# Shaping a minibinder around a proline loop

A proline stands out at this binding site, in a short loop between two strands, with hydrophobic side chains and a helix nearby. The target is a DUF5655 domain-containing protein from Mucilaginibacter, and the binder is a 72-residue miniprotein. The structures and binding effects described here all come from computation, not from experiment.

Target sequence: MLAFDKILAEVADWEKVLVGVTPNCIVFTRRVGFLIIRPMKKWLDIKFYSAGPHPEKPVIKSKAVGNKFENHIRVDTADDIRPGLFVYIRQSYELMRRKRSNSDIVHLNEAERSGEDQSS

Starting binder: SEEATIERYERIFERFLKANEKPGLRYLSREELRLIFEFMRFLSEKGIDPEERRFISSPEFERVLREFVEEE

Predicted structure:
Amino acid sequence: MLAFDKILAEVADWEKVLVGVTPNCIVFTRRVGFLIIRPMKKWLDIKFYSAGPHPEKPVIKSKAVGNKFENHIRVDTADDIRPGLFVYIRQSYELMRRKRSNSDIVHLNEAERSGEDQSS
Amino acid sequence: SEEATIERYERIFERFLKANEKPGLRYLSREELRLIFEFMRFLSEKGIDPEERRFISSPEFERVLREFVEEE
């Protein structure tokens, strides 16, 4: 709870942020979802997005999704909520609030579909 | 009372599931978000994935909700 409260207190007041839910996730949106929190028994599974790969701590997994990267963090306690995390979340907010043309997305998706995952 | 609490939680959670049919358009109070966060954690602890189809409209939902209220 305390870790979630810290995230909510910081991010929910950002411009035009709406907080929604799925059956098992809490989703922060500006235009589309930019921060996804799945409550687990003793931790939070947190996802956010970036334009390129994000291999740095505290990210434990980063995978290509379309023309973006989906980054996964595990937060066990409120002490894991550091200022650097909010920088990453802010970057995801800015990335996901932008409209992209469908032609840009289609070209990138076709390249990924015609080959294996070429990121390294 | 326990029954009044269960009815209140059911109304809150039903509003959620209607919102999940409309991506990105659900507004919740901070208190409602905390309640839902606690319930989601409870489900995860029980190994229940509510996205496994129509959990909230099922008889299992009411039984699980009663367990949640009793542990609160």

The binder's first helix lies by the proline, target P23, its short strand runs beside target L18 and V21, and its second helix stretches from target L8 to target K41. Every substitution is in the binder, and each variant is compared with the running best, initially the starting design.

## Around the target's strands and loops

What happens with Y27M in the binder's strand and E51H in a loop?

Result: The pair is predicted to impair binding. Binder Y27 lay against target L18, and binder E51 against target P23 and N24. The variant has no reliable placement, so neither substitution can be singled out.

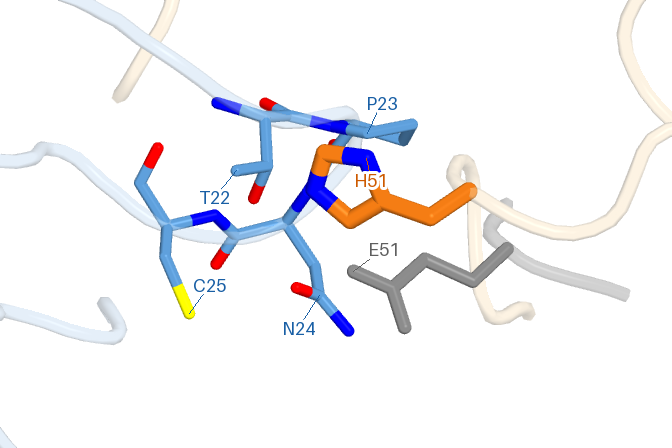
E51H, overlaid on the earlier design's pose near target P23 and N24, with the old side chain gray, the new one orange and target residues blue. Only one of the repeated predictions is pictured each time, with dashes for its possible hydrogen bonds; the text follows the consensus of the predictions, so the two can differ.

Can the second helix take M40V?

Result: Predicted binding is impaired. The methionine reached target V21, N24, C25, I26 and P39, whereas the valine variant cannot be placed with confidence. A short, branched side chain probably cannot fill the same space.

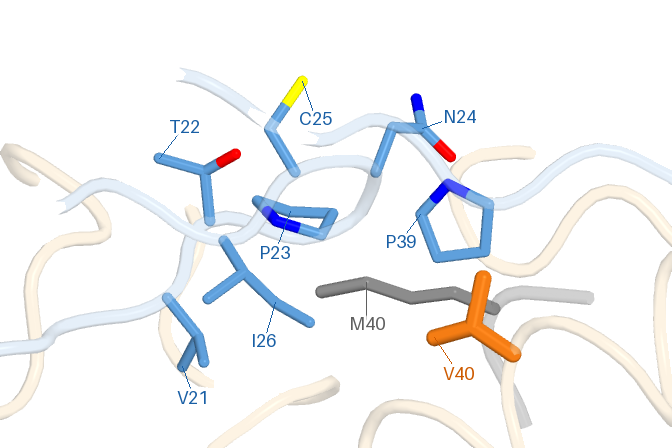
M40V beside target V21, N24, C25, I26 and P39.

What about E14K and N20I, both in the first helix?

Result: Binding is predicted to stay about the same. Binder position 14 makes no lasting target contact either way. Binder N20 touched target P23 and hydrogen-bonded to the target V21 backbone. Isoleucine gives up that bond but touches target T22 and P23, perhaps an even trade.

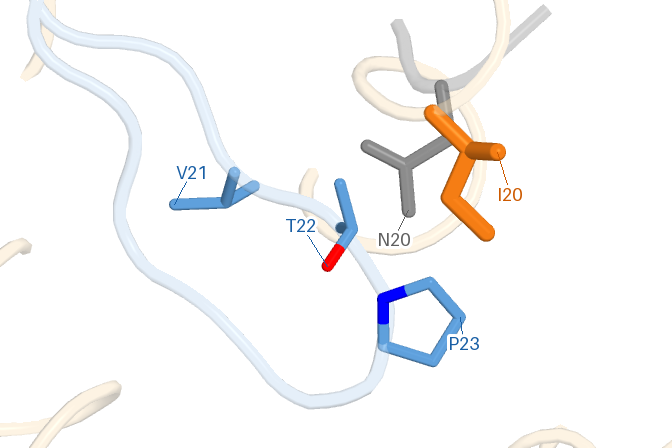
N20I with target V21, T22 and P23.

How does R34W fare in the second helix?

Result: Little change in binding is predicted. Tryptophan keeps arginine's contact with target M1 and touches target D5, but cannot form the salt bridge to it. New contacts from binder L33 to target F4 and I26 may compensate.

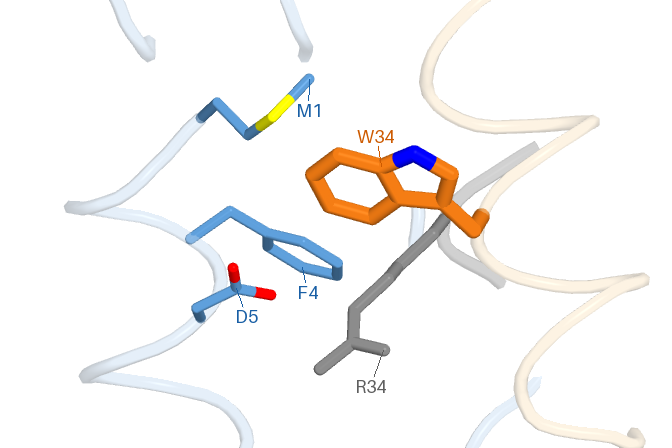
R34W with target M1, F4 and D5.

What does Y27L do in the strand?

Result: Predicted binding holds roughly level. Tyrosine rested against target L18, while leucine has no persistent target contact, suggesting that the ring contributes little here.

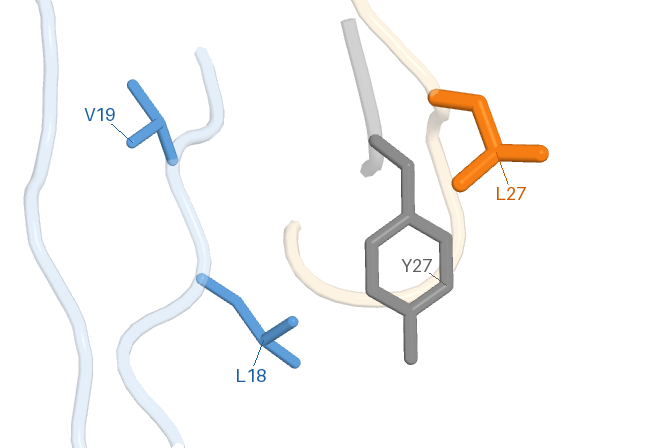
Y27L near target L18 and V19.

And R34K in the second helix, with E51S in the loop?

Result: The pair is predicted to leave binding much as it was. Lysine preserves the positive charge and the salt bridge to target D5, exchanging contact with target M1 for L8. Serine stays against target P23 and hydrogen-bonds to target N24, which glutamate simply touched.

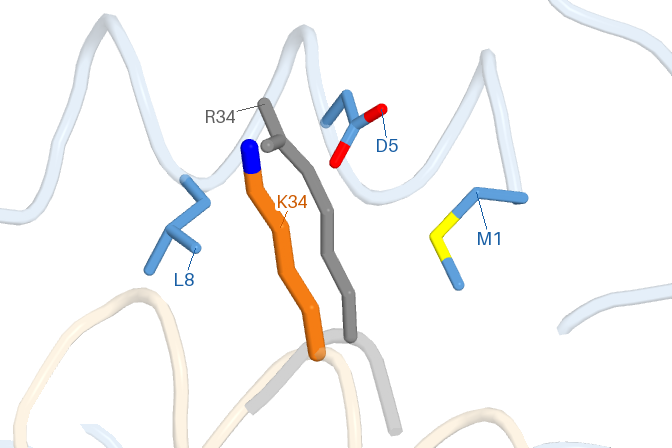
R34K with target M1, D5 and L8.

What follows from R30I and R41F in the second helix?

Result: Together they are predicted to impair binding. Binder R30 touched target L8, and binder R41 touched target M40 and K41. With both arginines replaced by hydrophobic residues, no dependable pose emerges, and the cause could lie at either position.

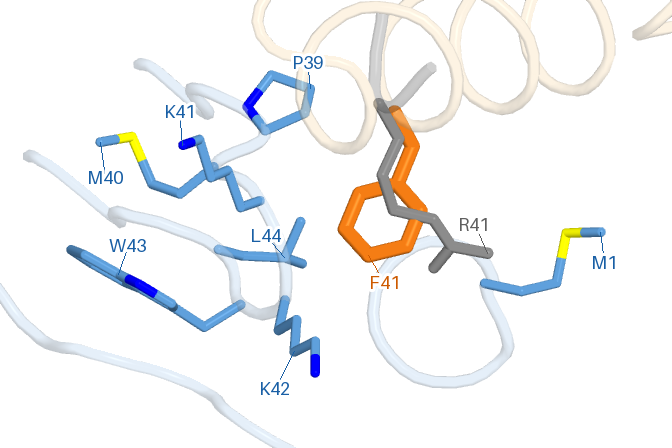
R41F near target M1, P39, M40 and K41.

How does the first helix respond to F16I?

Result: Binding is predicted to be essentially unchanged. Phenylalanine touched target V21, and isoleucine also reaches target T22 and P23. Binder I56 takes over from binder L17 against target P23, and binder S44 gains a hydrogen bond to the target P39 backbone. An aromatic ring seems unnecessary at position 16.

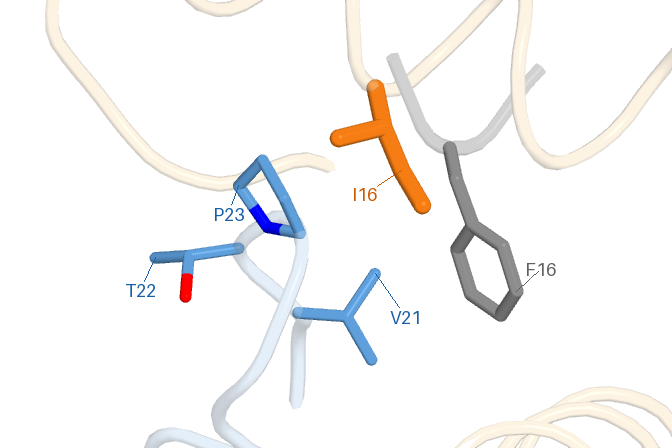
F16I with target V21, T22 and P23.

## Along the binder's second helix

What does I36A bring?

Result: It is predicted to improve binding, and this variant becomes the running best. Both isoleucine and alanine only graze target V21, so direct contact does not explain the gain. Binder F16 now reaches target T22 and P23, and binder I56 replaces binder L17 against the proline. Less bulk may let the binder settle differently, though similar shifts brought no gain with F16I.

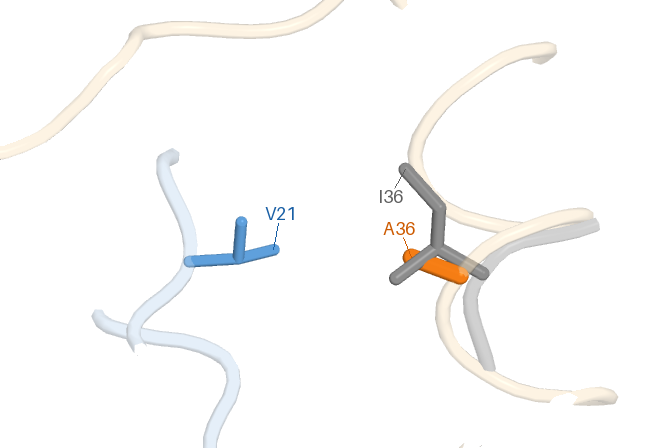
I36A beside target V21.

With A36 in place, what do F37A and S44D do?

Result: Predicted binding improves, and both are carried forward. Binder F37 touched target M1, F4, I26, P39 and L44, while alanine keeps only F4. Aspartate retains serine's contact with target M40 but hydrogen-bonds to the backbone of target K41 instead of P39. Binder L33 also gains target L8, and binder R41 gains target M1. Neither substitution is tested alone, but a residue with many contacts can evidently be replaceable.

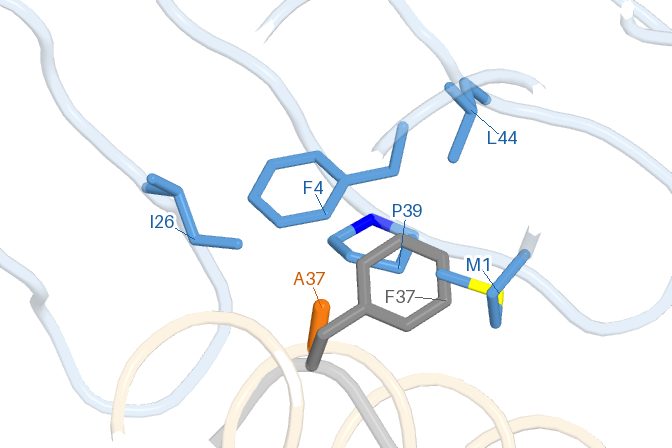
F37A with target M1, F4, I26, P39 and L44.

Next, how does R30P fare?

Result: It is predicted to impair binding severely. In the running best, binder R30 touches target L8 and forms a salt bridge with target D13. The proline variant has no trustworthy pose. Proline lacks a backbone amide hydrogen and restricts backbone geometry, which may disturb this part of the helix.

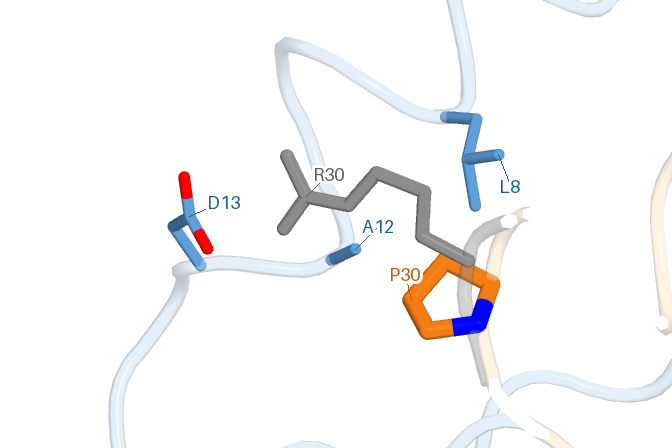
R30P, overlaid on the earlier design's pose near target L8, A12 and D13.

What about R30V combined with L33G?

Result: Binding is predicted to improve greatly, and both join the running best. Valine gives up the salt bridge to target D13 and nestles against the nonpolar target L8 and A12. Binder L33 touched target L8 and V19, whereas glycine only brushes target F4, V19 and I26. Binder A37 gains target I26, while binder Y27 loses target V19 and binder M40 loses target V21. Smaller residues may let the helix sit closer, though the credit belongs to the pair.

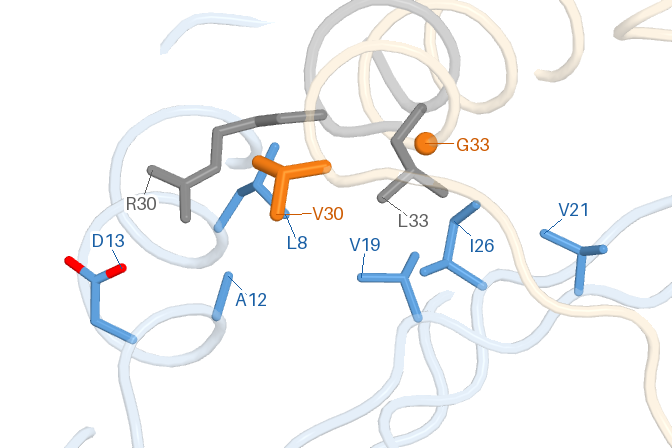
R30V and L33G with target L8, A12, D13, V19, V21 and I26.

## The proline loop, the strand edge and the rim

What does L17T do in the first helix?

Result: Predicted binding is greatly impaired. Leucine only skimmed target P23, threonine has no stable target contact, and binder M40 regains target V21. These small changes do not explain the loss. Threonine, more polar and less suited to helices, may unsettle the binder's own fold.

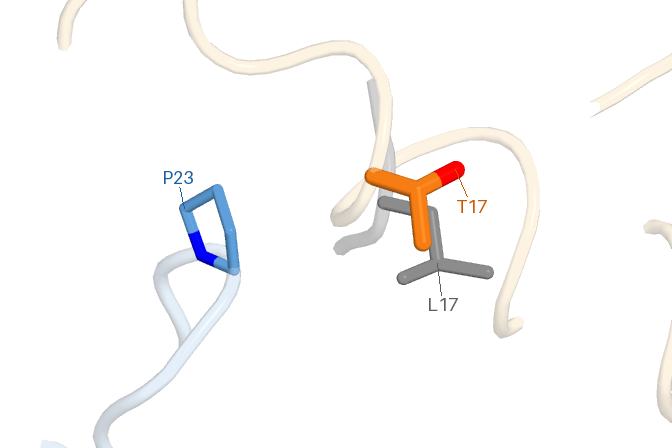
L17T near target P23.

How about L25T in a loop, with R41A in the second helix?

Result: The combination is predicted to impair binding sharply. Binder L25 lay against target V27, a hydrophobic contact that threonine loses. Binder R41 touched target M1, M40 and K41, while alanine meets only target P39. Binder A19 gains target T22. This variant alone cannot apportion the loss.

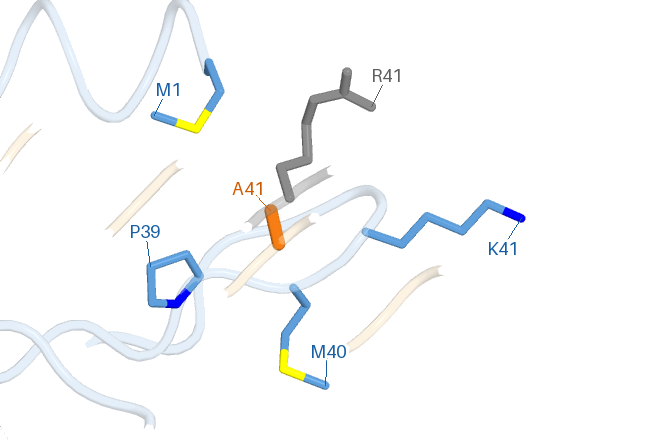
R41A with target M1, P39, M40 and K41.

What happens with F16A in the first helix?

Result: It is predicted to impair binding heavily. Alanine still touches target V21, T22 and P23, as phenylalanine did, and a few contacts appear around target P23 and N24. However, binder L25 leaves target V27, binder R34 loses its packing against target D5, and binder R26 loses its backbone hydrogen bond with target V21. Hydrophobic bulk at position 16 may hold the neighboring structure in place.

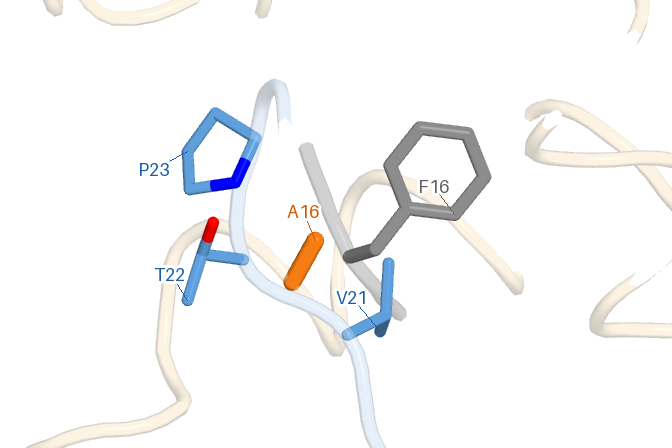
F16A with target V21, T22 and P23.

How do R26V in the strand and M40L in the second helix fare?

Result: Binding is predicted to be impaired. Valine keeps arginine's backbone hydrogen bond with target V21. Leucine keeps methionine's contacts with target N24, C25 and P39 but misses I26. Binder F16 loses target P23, while binder A36 gains target V21 and binder E51 gains target N24. As with M40V, methionine's reach may be missed, though R26V could contribute.

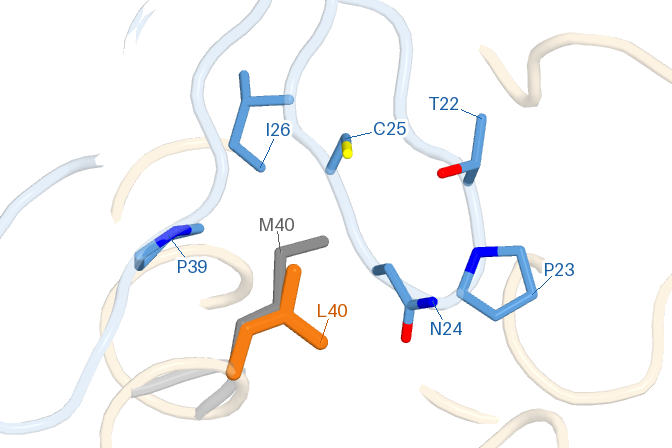
M40L with target N24, C25, I26 and P39.

What does L28D do in the strand?

Result: A large impairment of binding is predicted. Binder L28 forms a backbone hydrogen bond with target V19 and rests its side chain on target V21. The aspartate variant finds no convincing placement, probably because burying a charge against valine is costly.

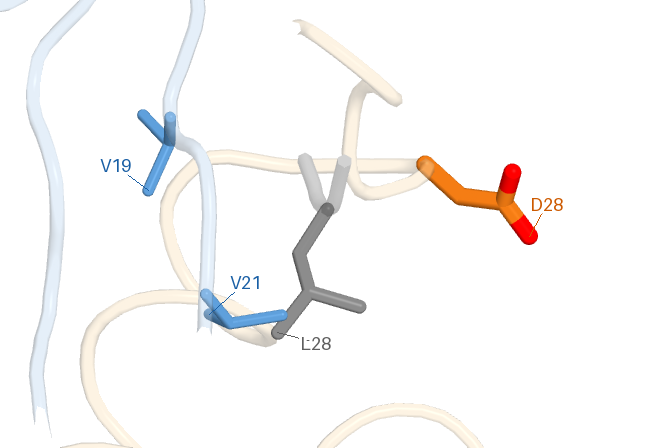
L28D, overlaid on the earlier design's pose beside target V19 and V21.

And E45L in the second helix?

Result: Predicted binding hardly moves. Leucine touches target K41 as glutamate did, so the negative charge seems dispensable. Binder R41 gains a hydrogen bond to the target K41 backbone, binder M40 gains target V21, and binder L17 replaces binder P50 and E51 against target P23.

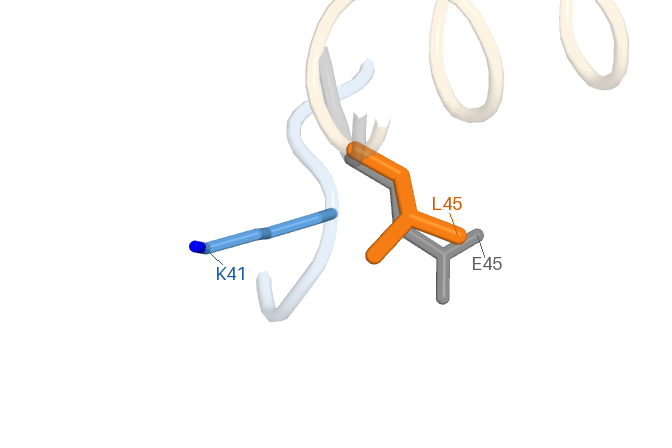
E45L beside target K41.

What comes of F16V in the first helix with R41A in the second?

Result: The pair is predicted to leave binding about level. Valine keeps target P23 but loses phenylalanine's contacts with target V21 and T22, which binder A19 picks up. Alanine at 41 touches target P39 and M40 instead of M1, M40 and K41, and binder A37 gains target P39. Since R41A is tolerated here, L25T becomes the likelier cause of the earlier loss.

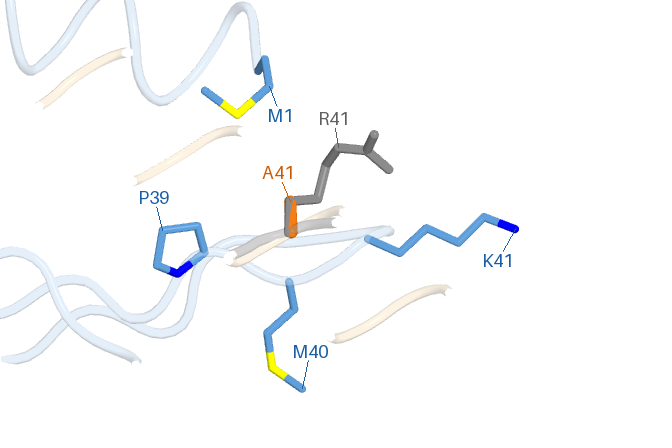
R41A with target M1, P39, M40 and K41.

## The whole interface

The best design overall carries R30V, L33G, I36A, F37A and S44D. It is predicted to bind far better than the starting design, with a confidently modelled interface.

Final binder: SEEATIERYERIFERFLKANEKPGLRYLSVEEGRLAAEFMRFLDEKGIDPEERRFISSPEFERVLREFVEEE

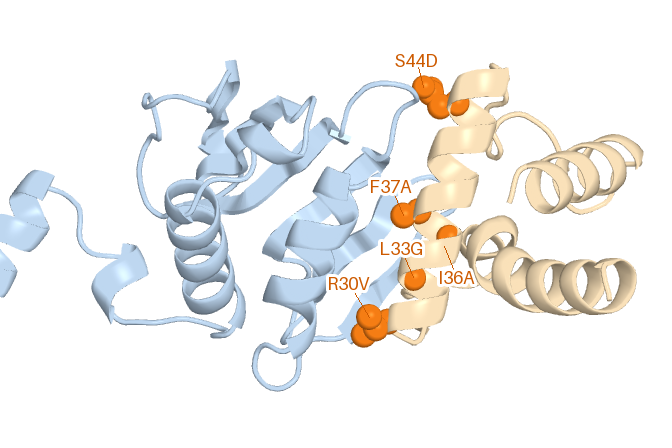
The final complex, with the target pale blue, the binder pale orange and side chains that differ from the start as orange spheres.

The predictions favor a binder strand that pairs with target V19 and V21 through the backbone of binder positions 28 and 26, with hydrophobic side chains at 28 and probably 25. Beside the target's proline loop, they favor leucine at binder 17 and a hydrophobic residue larger than alanine at 16.

Along the second helix, they favor small residues: alanine at binder 36, valine at 30 together with glycine at 33, and alanine at 37 together with aspartate at 44. Binder 40 appears to need methionine's flexible reach toward target N24, C25, I26 and P39. Binder positions 27, 34 and 45 accept the single replacements tried.

The changes to avoid, according to these predictions, are proline at binder 30, aspartate at 28, alanine at 16, threonine at 17 and probably 25, and valine or possibly leucine at 40.